Target, a GP-PDE domain-containing protein from unclassified Chloroflexota: MRRIGHRGAMGHAPENTAAAFEKAIALGCDEVETDVWLASDGRLVISHDRPAGGADLTLDEVLDLCRGRVGVNVELKCEGDESRAADTGARVARRVAERSDPDVYVSSFWWSALAAARAAAPTVRRAFVFSDSPDRAALIASATFLGLWALHPNRAYVTGELVAAAHAAGLRVNAWTVNDQDEIAAFAALGVDGIMSNWPERIPKG

Starting binder, a 75-residue minibinder: MDEEIEKAQDELRAYFVEFLNAIQKGSKKIKEALKKTKEALEKLKKLYKEKGLKLSKIYEALEKLLEKAYEKYFN

Here is the predicted structure of the unmutated complex.
Amino acid sequence: MRRIGHRGAMGHAPENTAAAFEKAIALGCDEVETDVWLASDGRLVISHDRPAGGADLTLDEVLDLCRGRVGVNVELKCEGDESRAADTGARVARRVAERSDPDVYVSSFWWSALAAARAAAPTVRRAFVFSDSPDRAALIASATFLGLWALHPNRAYVTGELVAAAHAAGLRVNAWTVNDQDEIAAFAALGVDGIMSNWPERIPKG
Amino acid sequence: MDEEIEKAQDELRAYFVEFLNAIQKGSKKIKEALKKTKEALEKLKKLYKEKGLKLSKIYEALEKLLEKAYEKYFN
């Protein structure tokens, strides 16, 4: 079971900060999840919400902190703009590939971001994030055809059938965001590959 | 990899992504993107046949997806 610290360990420290990432590492996380935006000046800025131009970390700063210590799931953020999604995907994937840090991949709610990431850096692993109930056969066919590494369903849409179908197609399943200890145990029993939590120490080590 | 096949695969992938994006946005372009995707798949199938190559299971699954999508969006 992969223990994934949501925005670091945001149950213990402010989300998407160095303190949250350090805490996730100290708690024995295998991976941290973080959110990246392409700012208007071209910088890759770490924030869950649209950055307001403050002192947010950069992608490079987070990757430097994590390199050799913990894997990184870099979620490609953009809201309401397909062309911005593509630009973000291309820029982030290219930077990840240039750095060659171990165990770094990208994820997104947006197919356009994932497609641009693939075009820019085909070796960077990609995951599709969703918070709905898509047709399972269509989802698996799409993910397989587009060469995805993983599916990241919201906890409300995780089923034994989804996990079994994904695994049969060679896809990983990482559920988000699961904070309740009984739900964590239930999803572990369904055979998900990883769990994203604000309190990642609640996830049983494998 | 055969260059002609690779180009057709890239074209199919590009149109399929346009189709998926159109669905996500609720775009008026869903039908157009779906039609282009199906045409690109047929082109790839013809190339496979001409070269004596067997169509892989990935493309068979995609074909079923597109057939179901046609029923949904074209009546």

The site was a largely helical surface of the target, with one hydrophobic patch around Phe145 and Leu146 and another around Trp111, bordered by the charged Glu82 and Arg118. The binder met it with helices 1 and 3. Below, residues numbered up to 75 are the binder's, and higher numbers are the target's. All structures were modeled, and every effect on binding is a prediction rather than a measurement.

## Variant 1: positions 20 and 62

The edits were Leu20 to Met and Leu62 to Ile. Leu20 had rested against the target's Trp111, and Leu62 against Phe145. My read on the prediction was a probable loss in affinity, so the starting binder remained the working design. Both replacements kept those partners, and Ile62 also reached Ala141, but Gln24 lost its side-chain packing with Trp111. Flexible methionine or β-branched isoleucine may have fitted less well than leucine.

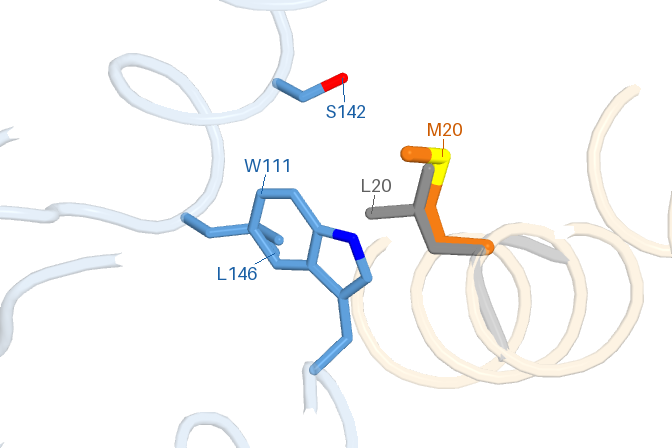
Leu20 to Met near Trp111, Ser142 and Leu146, with the old side chain gray, the new one orange and target residues blue. In every panel, a dashed line is a polar contact in that particular model; the discussion ignores those that don't recur across predictions.

## Variant 2: positions 16 and 62

Phe16 to Tyr was paired with Leu62 to Tyr. Phe16 had nestled among the target's Ser142, Phe145 and Leu146, while Leu62 touched Phe145. The predicted effect on binding was a large reduction. The variant could not be placed reliably on the target, so its contacts were unknown. Added bulk and polar hydroxyls may have been hard to bury around Phe145.

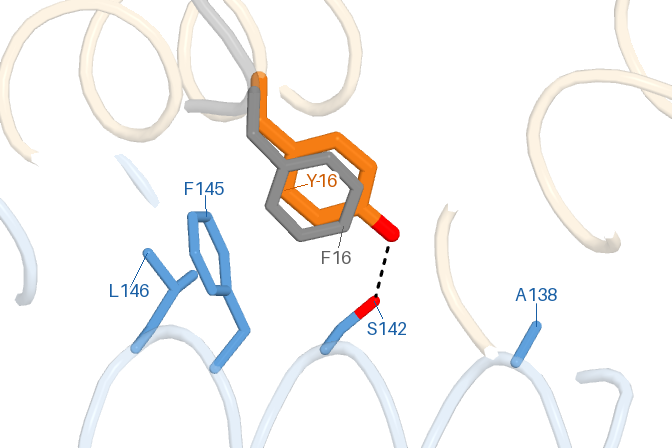
Phe16 to Tyr, with the target's Ala138, Ser142, Phe145 and Leu146.

## Variant 3: positions 58 and 59

Helix 3 received Ile58 to Val and Tyr59 to Leu. Ile58 had contacted the target's Thr144 and Phe145, and Tyr59 had contacted Phe145. Binding-wise, the variant was predicted to be improved, and it became the working design. Val58 and Leu59 kept the same partners, so the contacts did not explain the gain. Smaller aliphatic side chains may have settled more comfortably around the target's ring.

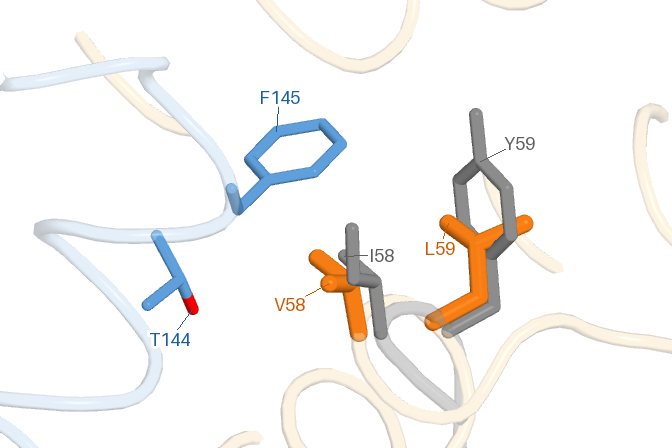
Ile58 to Val and Tyr59 to Leu, beside the target's Thr144 and Phe145.

## Variant 4: positions 15 and 61

This variant carried Tyr15 to Phe and Ala61 to Arg. Tyr15 had no consistent target contact, and Ala61 only grazed Ala141. With these edits, the complex was expected to be about as stable as before, and neither was kept. Phe15 stayed out of the interface, while Arg61 leaned on Ala141 without forming a salt bridge. Both positions seemed peripheral.

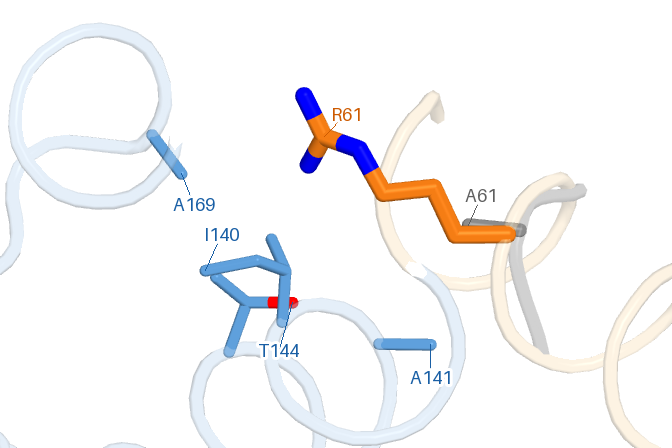
Ala61 to Arg, with the target's Ile140, Ala141, Thr144 and Ala169.

## Variant 5: positions 16 and 25

Phe16 to Ile came with Lys25 to Glu. Phe16 had touched the target's Ser142, Phe145 and Leu146, and Lys25 had formed a salt bridge with Glu82. I read the models as showing a probable large loss in affinity, and both edits were dropped. Ile16 no longer reached Ser142, although Leu20 now did, and Asn21 lost its hold on Ser112. Glu25 put a negative charge beside Glu82. Charge repulsion and the missing aromatic ring could each have contributed.

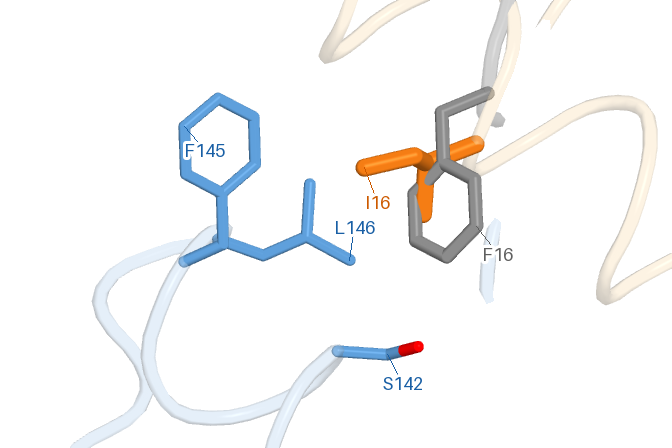
Phe16 to Ile, with the target's Ser142, Phe145 and Leu146.

## Variant 6: positions 13 and 16

The edits were Arg13 to Ala and Phe16 to Asp. Arg13 had lain along the target's Phe145, Leu146 and Arg118, despite sharing the latter's charge, and Phe16 had covered Ser142, Phe145 and Leu146. Against the working design, computed binding was sharply reduced. Ala13 retained only Phe145. Asp16 hydrogen-bonded to Ser142 and touched Phe145 but lost Leu146, and Asn21 slipped from Ser112. The new hydrogen bond probably could not repay the lost packing and a carboxylate on a hydrophobic patch.

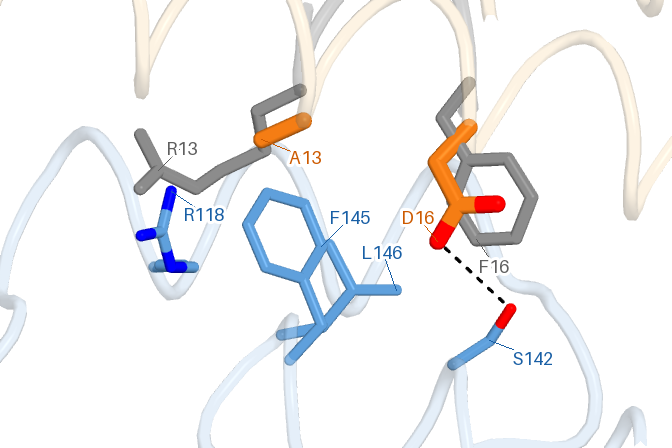
Arg13 to Ala and Phe16 to Asp, facing the target's Arg118, Ser142, Phe145 and Leu146.

## Variant 7: positions 20 and 24

Leu20 to Trp was combined with Gln24 to Met. Both original residues had touched the target's Trp111, and Gln24 had hydrogen-bonded to the backbone of Phe109 and Trp111. In predicted binding, the variant was severely impaired. No dependable binding pose emerged. Methionine's side chain cannot replace those hydrogen bonds, and tryptophan may have crowded the site, but either reason was conjecture.

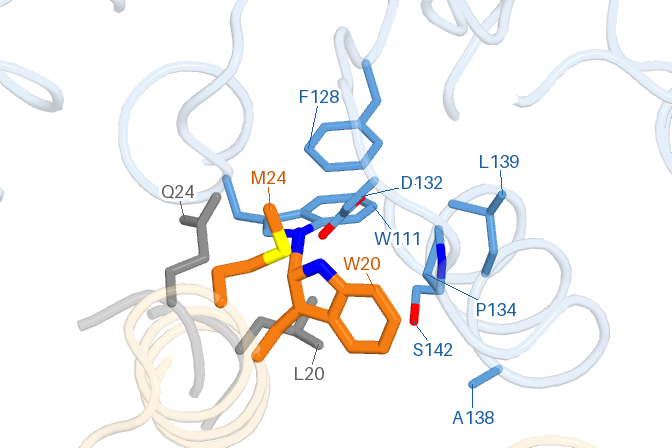
Leu20 to Trp and Gln24 to Met, with target residues including Trp111, Phe128, Leu139 and Ser142.

## Variant 8: positions 21 and 41

This variant introduced Asn21 to Ser and Leu41 to Phe. Asn21 had hydrogen-bonded to the target's Glu82 and the backbone of Ser112, while Leu41, in helix 2, had no regular target contact. With both edits, the modeled complex was more stable, and they joined Val58 and Leu59 in the working design. Ser21 only brushed Glu82, Trp111 and Ser112, but Lys25 now lay against Glu82. Phe41 stayed off the target. The smaller serine may have let helix 1 settle, or Phe41 may have helped the binder's fold.

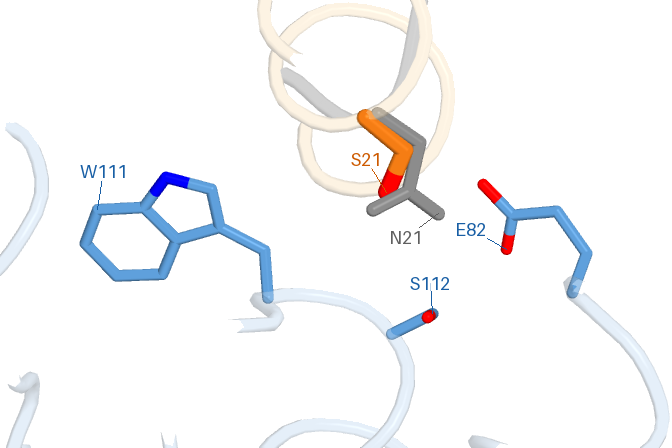
Asn21 to Ser, near the target's Glu82, Trp111 and Ser112.

## Variant 9: positions 13 and 61

Arg13 to Trp accompanied Ala61 to Leu. Arg13 had stretched across the target's Arg118, Phe145 and Leu146, and Ala61 had skimmed Ala141. My read on the computed result was a probable steep loss in affinity. Trp13 kept those partners, added Ala115 and removed the like-charge pairing, while Leu61 still hardly met Ala141. The contacts offered no explanation, though a rigid indole may have fitted worse than a flexible arginine.

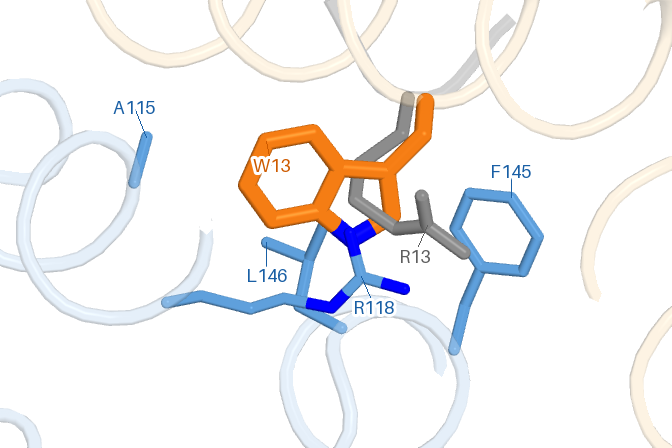
Arg13 to Trp, with the target's Ala115, Arg118, Phe145 and Leu146.

## Variant 10: positions 13 and 65

The edits were Arg13 to Met and Leu65 to Asp. Arg13 had contacted the target's Arg118, Phe145 and Leu146, and Leu65 had rested on Ala138. The predicted effect was a large reduction in binding. Met13 preserved the packing, and Asp65 still touched Ala138 but sat near the similarly charged Asp135. Ser21 gained a hydrogen bond to Glu82, while Lys25 lost its packing there. Arginine's polar tip may have mattered, or aspartate, a poor helix former, may have unsettled helix 3.

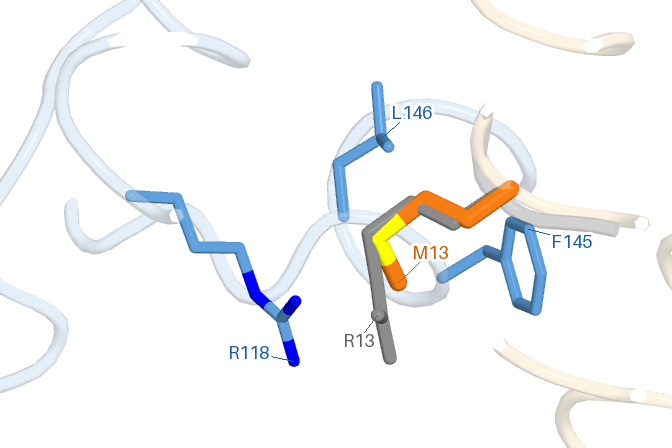
Arg13 to Met, with the target's Arg118, Phe145 and Leu146.

## Variant 11: positions 58 and 61

Val58 to Ile restored the starting residue, alongside Ala61 to Gly. Val58 had touched the target's Thr144 and Phe145, and Ala61 had made only glancing contact with Ala141. Predicted binding was essentially unchanged, and the working design stood. The contacts stayed the same too. Position 58 appeared to accept either β-branched residue, which hinted, without isolating it, that Leu59 mattered more in variant 3.

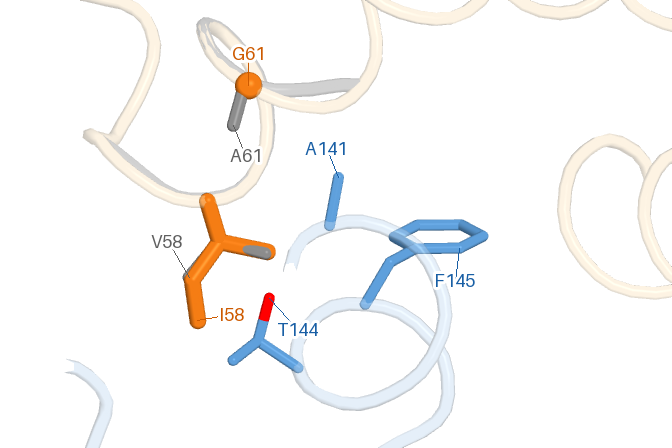
Val58 to Ile and Ala61 to Gly, beside the target's Ala141, Thr144 and Phe145.

## Variant 12: positions 24 and 61

This variant had Gln24 to Trp and Ala61 to Trp. Gln24 had lain against the target's Trp110 and Trp111 and hydrogen-bonded to the backbone of Phe109 and Trp111, while Ala61 grazed Ala141. With both tryptophans, the complex was expected to be far less stable. Trp24 kept Trp111 and reached Phe128, Phe130, Asp132 and Pro134, and Trp61 pressed on Ala141. The backbone hydrogen bonds were gone, however, and the broader contact apparently did not compensate.

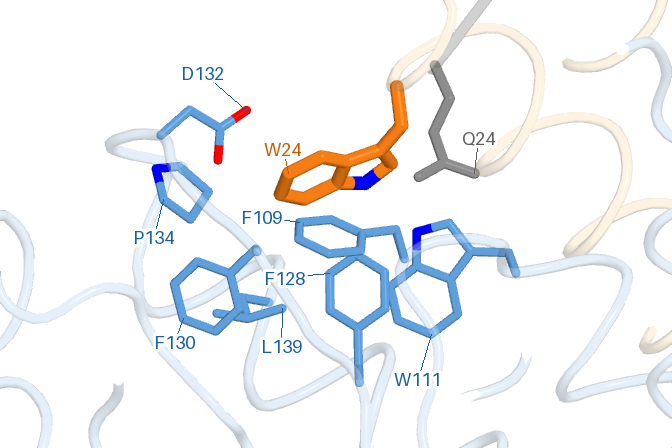
Gln24 to Trp, with target residues including Phe109, Trp111, Phe128, Phe130 and Pro134.

## Variant 13: positions 21 and 65

Ser21 to Ala was paired with Leu65 to Glu. Ser21 had lightly touched the target's Glu82, Trp111 and Ser112, and Leu65 had contacted Ala138. I read the prediction as probably no real difference, and neither edit was carried forward. Ala21 remained marginal. Glu65 spread over Ala137, Ala138 and Ala141 despite lying near Asp135. A negative charge here therefore seemed insufficient to explain variant 10, although glutamate is longer and suits a helix better than aspartate.

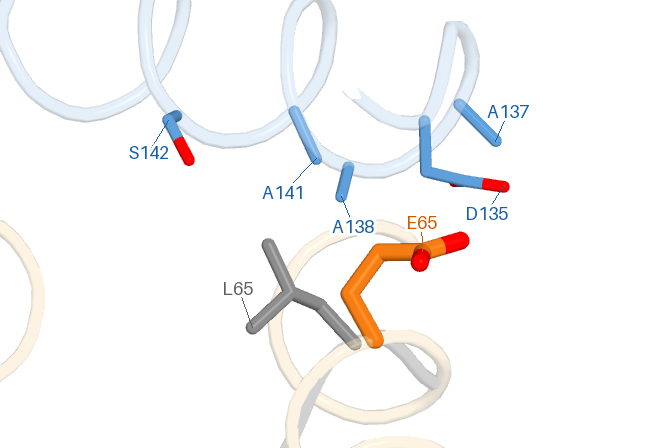
Leu65 to Glu, with the target's Asp135, Ala137, Ala138, Ala141 and Ser142.

## Variant 14: positions 17 and 58

The edits were Val17 to Leu and Val58 to Met. Val17 had sat among the target's Trp111, Ala115 and Leu146, and Val58 against Thr144 and Phe145. Relative to the working design, modeled binding was greatly reduced. Leu17 lost Trp111, while Met58 kept its partners. A salt bridge appeared between Asp10 and Arg118, as did a hydrogen bond from Arg13 to the Phe145 backbone. These changes suggested that a longer side chain had nudged helix 1 out of its best fit.

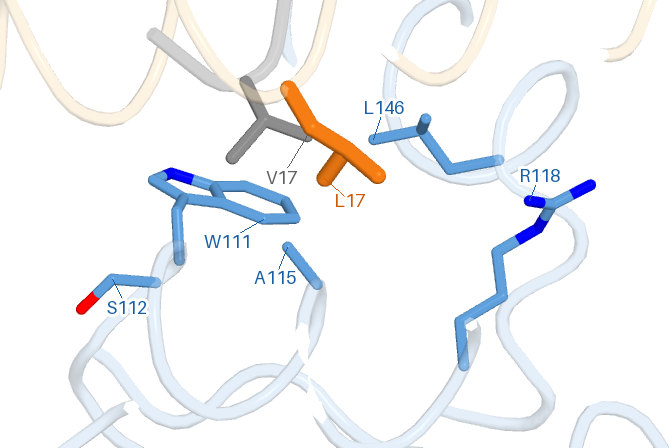
Val17 to Leu, with the target's Trp111, Ser112, Ala115, Arg118 and Leu146.

## Variant 15: positions 17 and 24

Val17 to Met came with Gln24 to His. Val17 had touched the target's Trp111, Ala115 and Leu146, and Gln24 had joined backbone hydrogen bonds to packing against Trp110 and Trp111. Binding-wise, the variant was predicted to be heavily impaired. Met17 traded Trp111 for Leu114, and His24 kept only Trp110. Arg13 again bonded to the Phe145 backbone. The weakened grip on Trp111 and its loop was a plausible cause, with either edit possibly responsible.

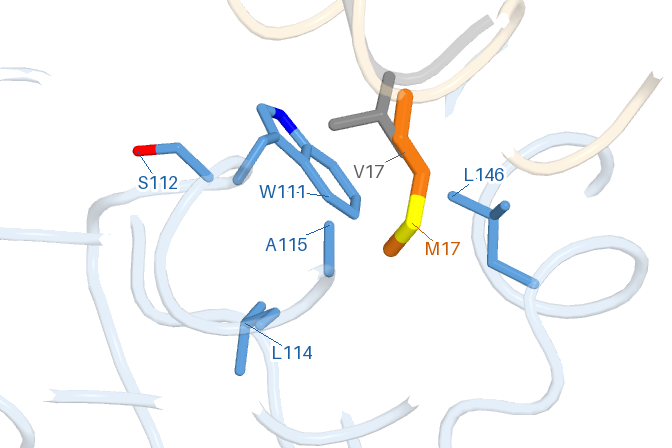
Val17 to Met, with the target's Trp111, Ser112, Leu114, Ala115 and Leu146.

## The final design

The best design was variant 8, carrying Asn21 to Ser, Leu41 to Phe, Ile58 to Val and Tyr59 to Leu. It was predicted to bind better than the start, with a confidently modeled interface that included a salt bridge from Lys68 to the target's Asp135.

Final binder: MDEEIEKAQDELRAYFVEFLSAIQKGSKKIKEALKKTKEAFEKLKKLYKEKGLKLSKVLEALEKLLEKAYEKYFN

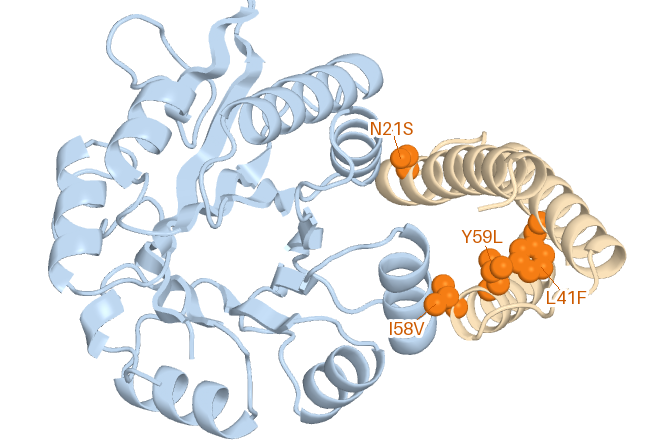
The whole final complex, with the target pale blue, the binder pale orange and side chains that differ from the start as orange spheres.

## What this target wants

Because edits came in pairs, these preferences are inferences. The predictions favored surrounding the target's Phe145 with the binder's Phe16 and the aliphatic Leu12, Leu59, Leu62 and Val or Ile at 58. They also favored Arg13 across Phe145 and Leu146, despite the nearby Arg118. Around Trp111, they favored a compact Val17, Leu20 and a Gln24 able to hydrogen-bond to the target's backbone. Lys25 and Lys68 supplied positive partners for Glu82 and Asp135. A small Ser or Ala sufficed at 21, while 15, 61 and 65 tolerated some change.

The predictions argued against replacing Arg13, Phe16 or Gln24, lengthening Val17, putting bulky aromatics at 20 or 62, and placing an acid opposite Glu82. Extra contacts alone did not bring better predicted binding; modest side chains that preserved the fit of helix 1 fared best.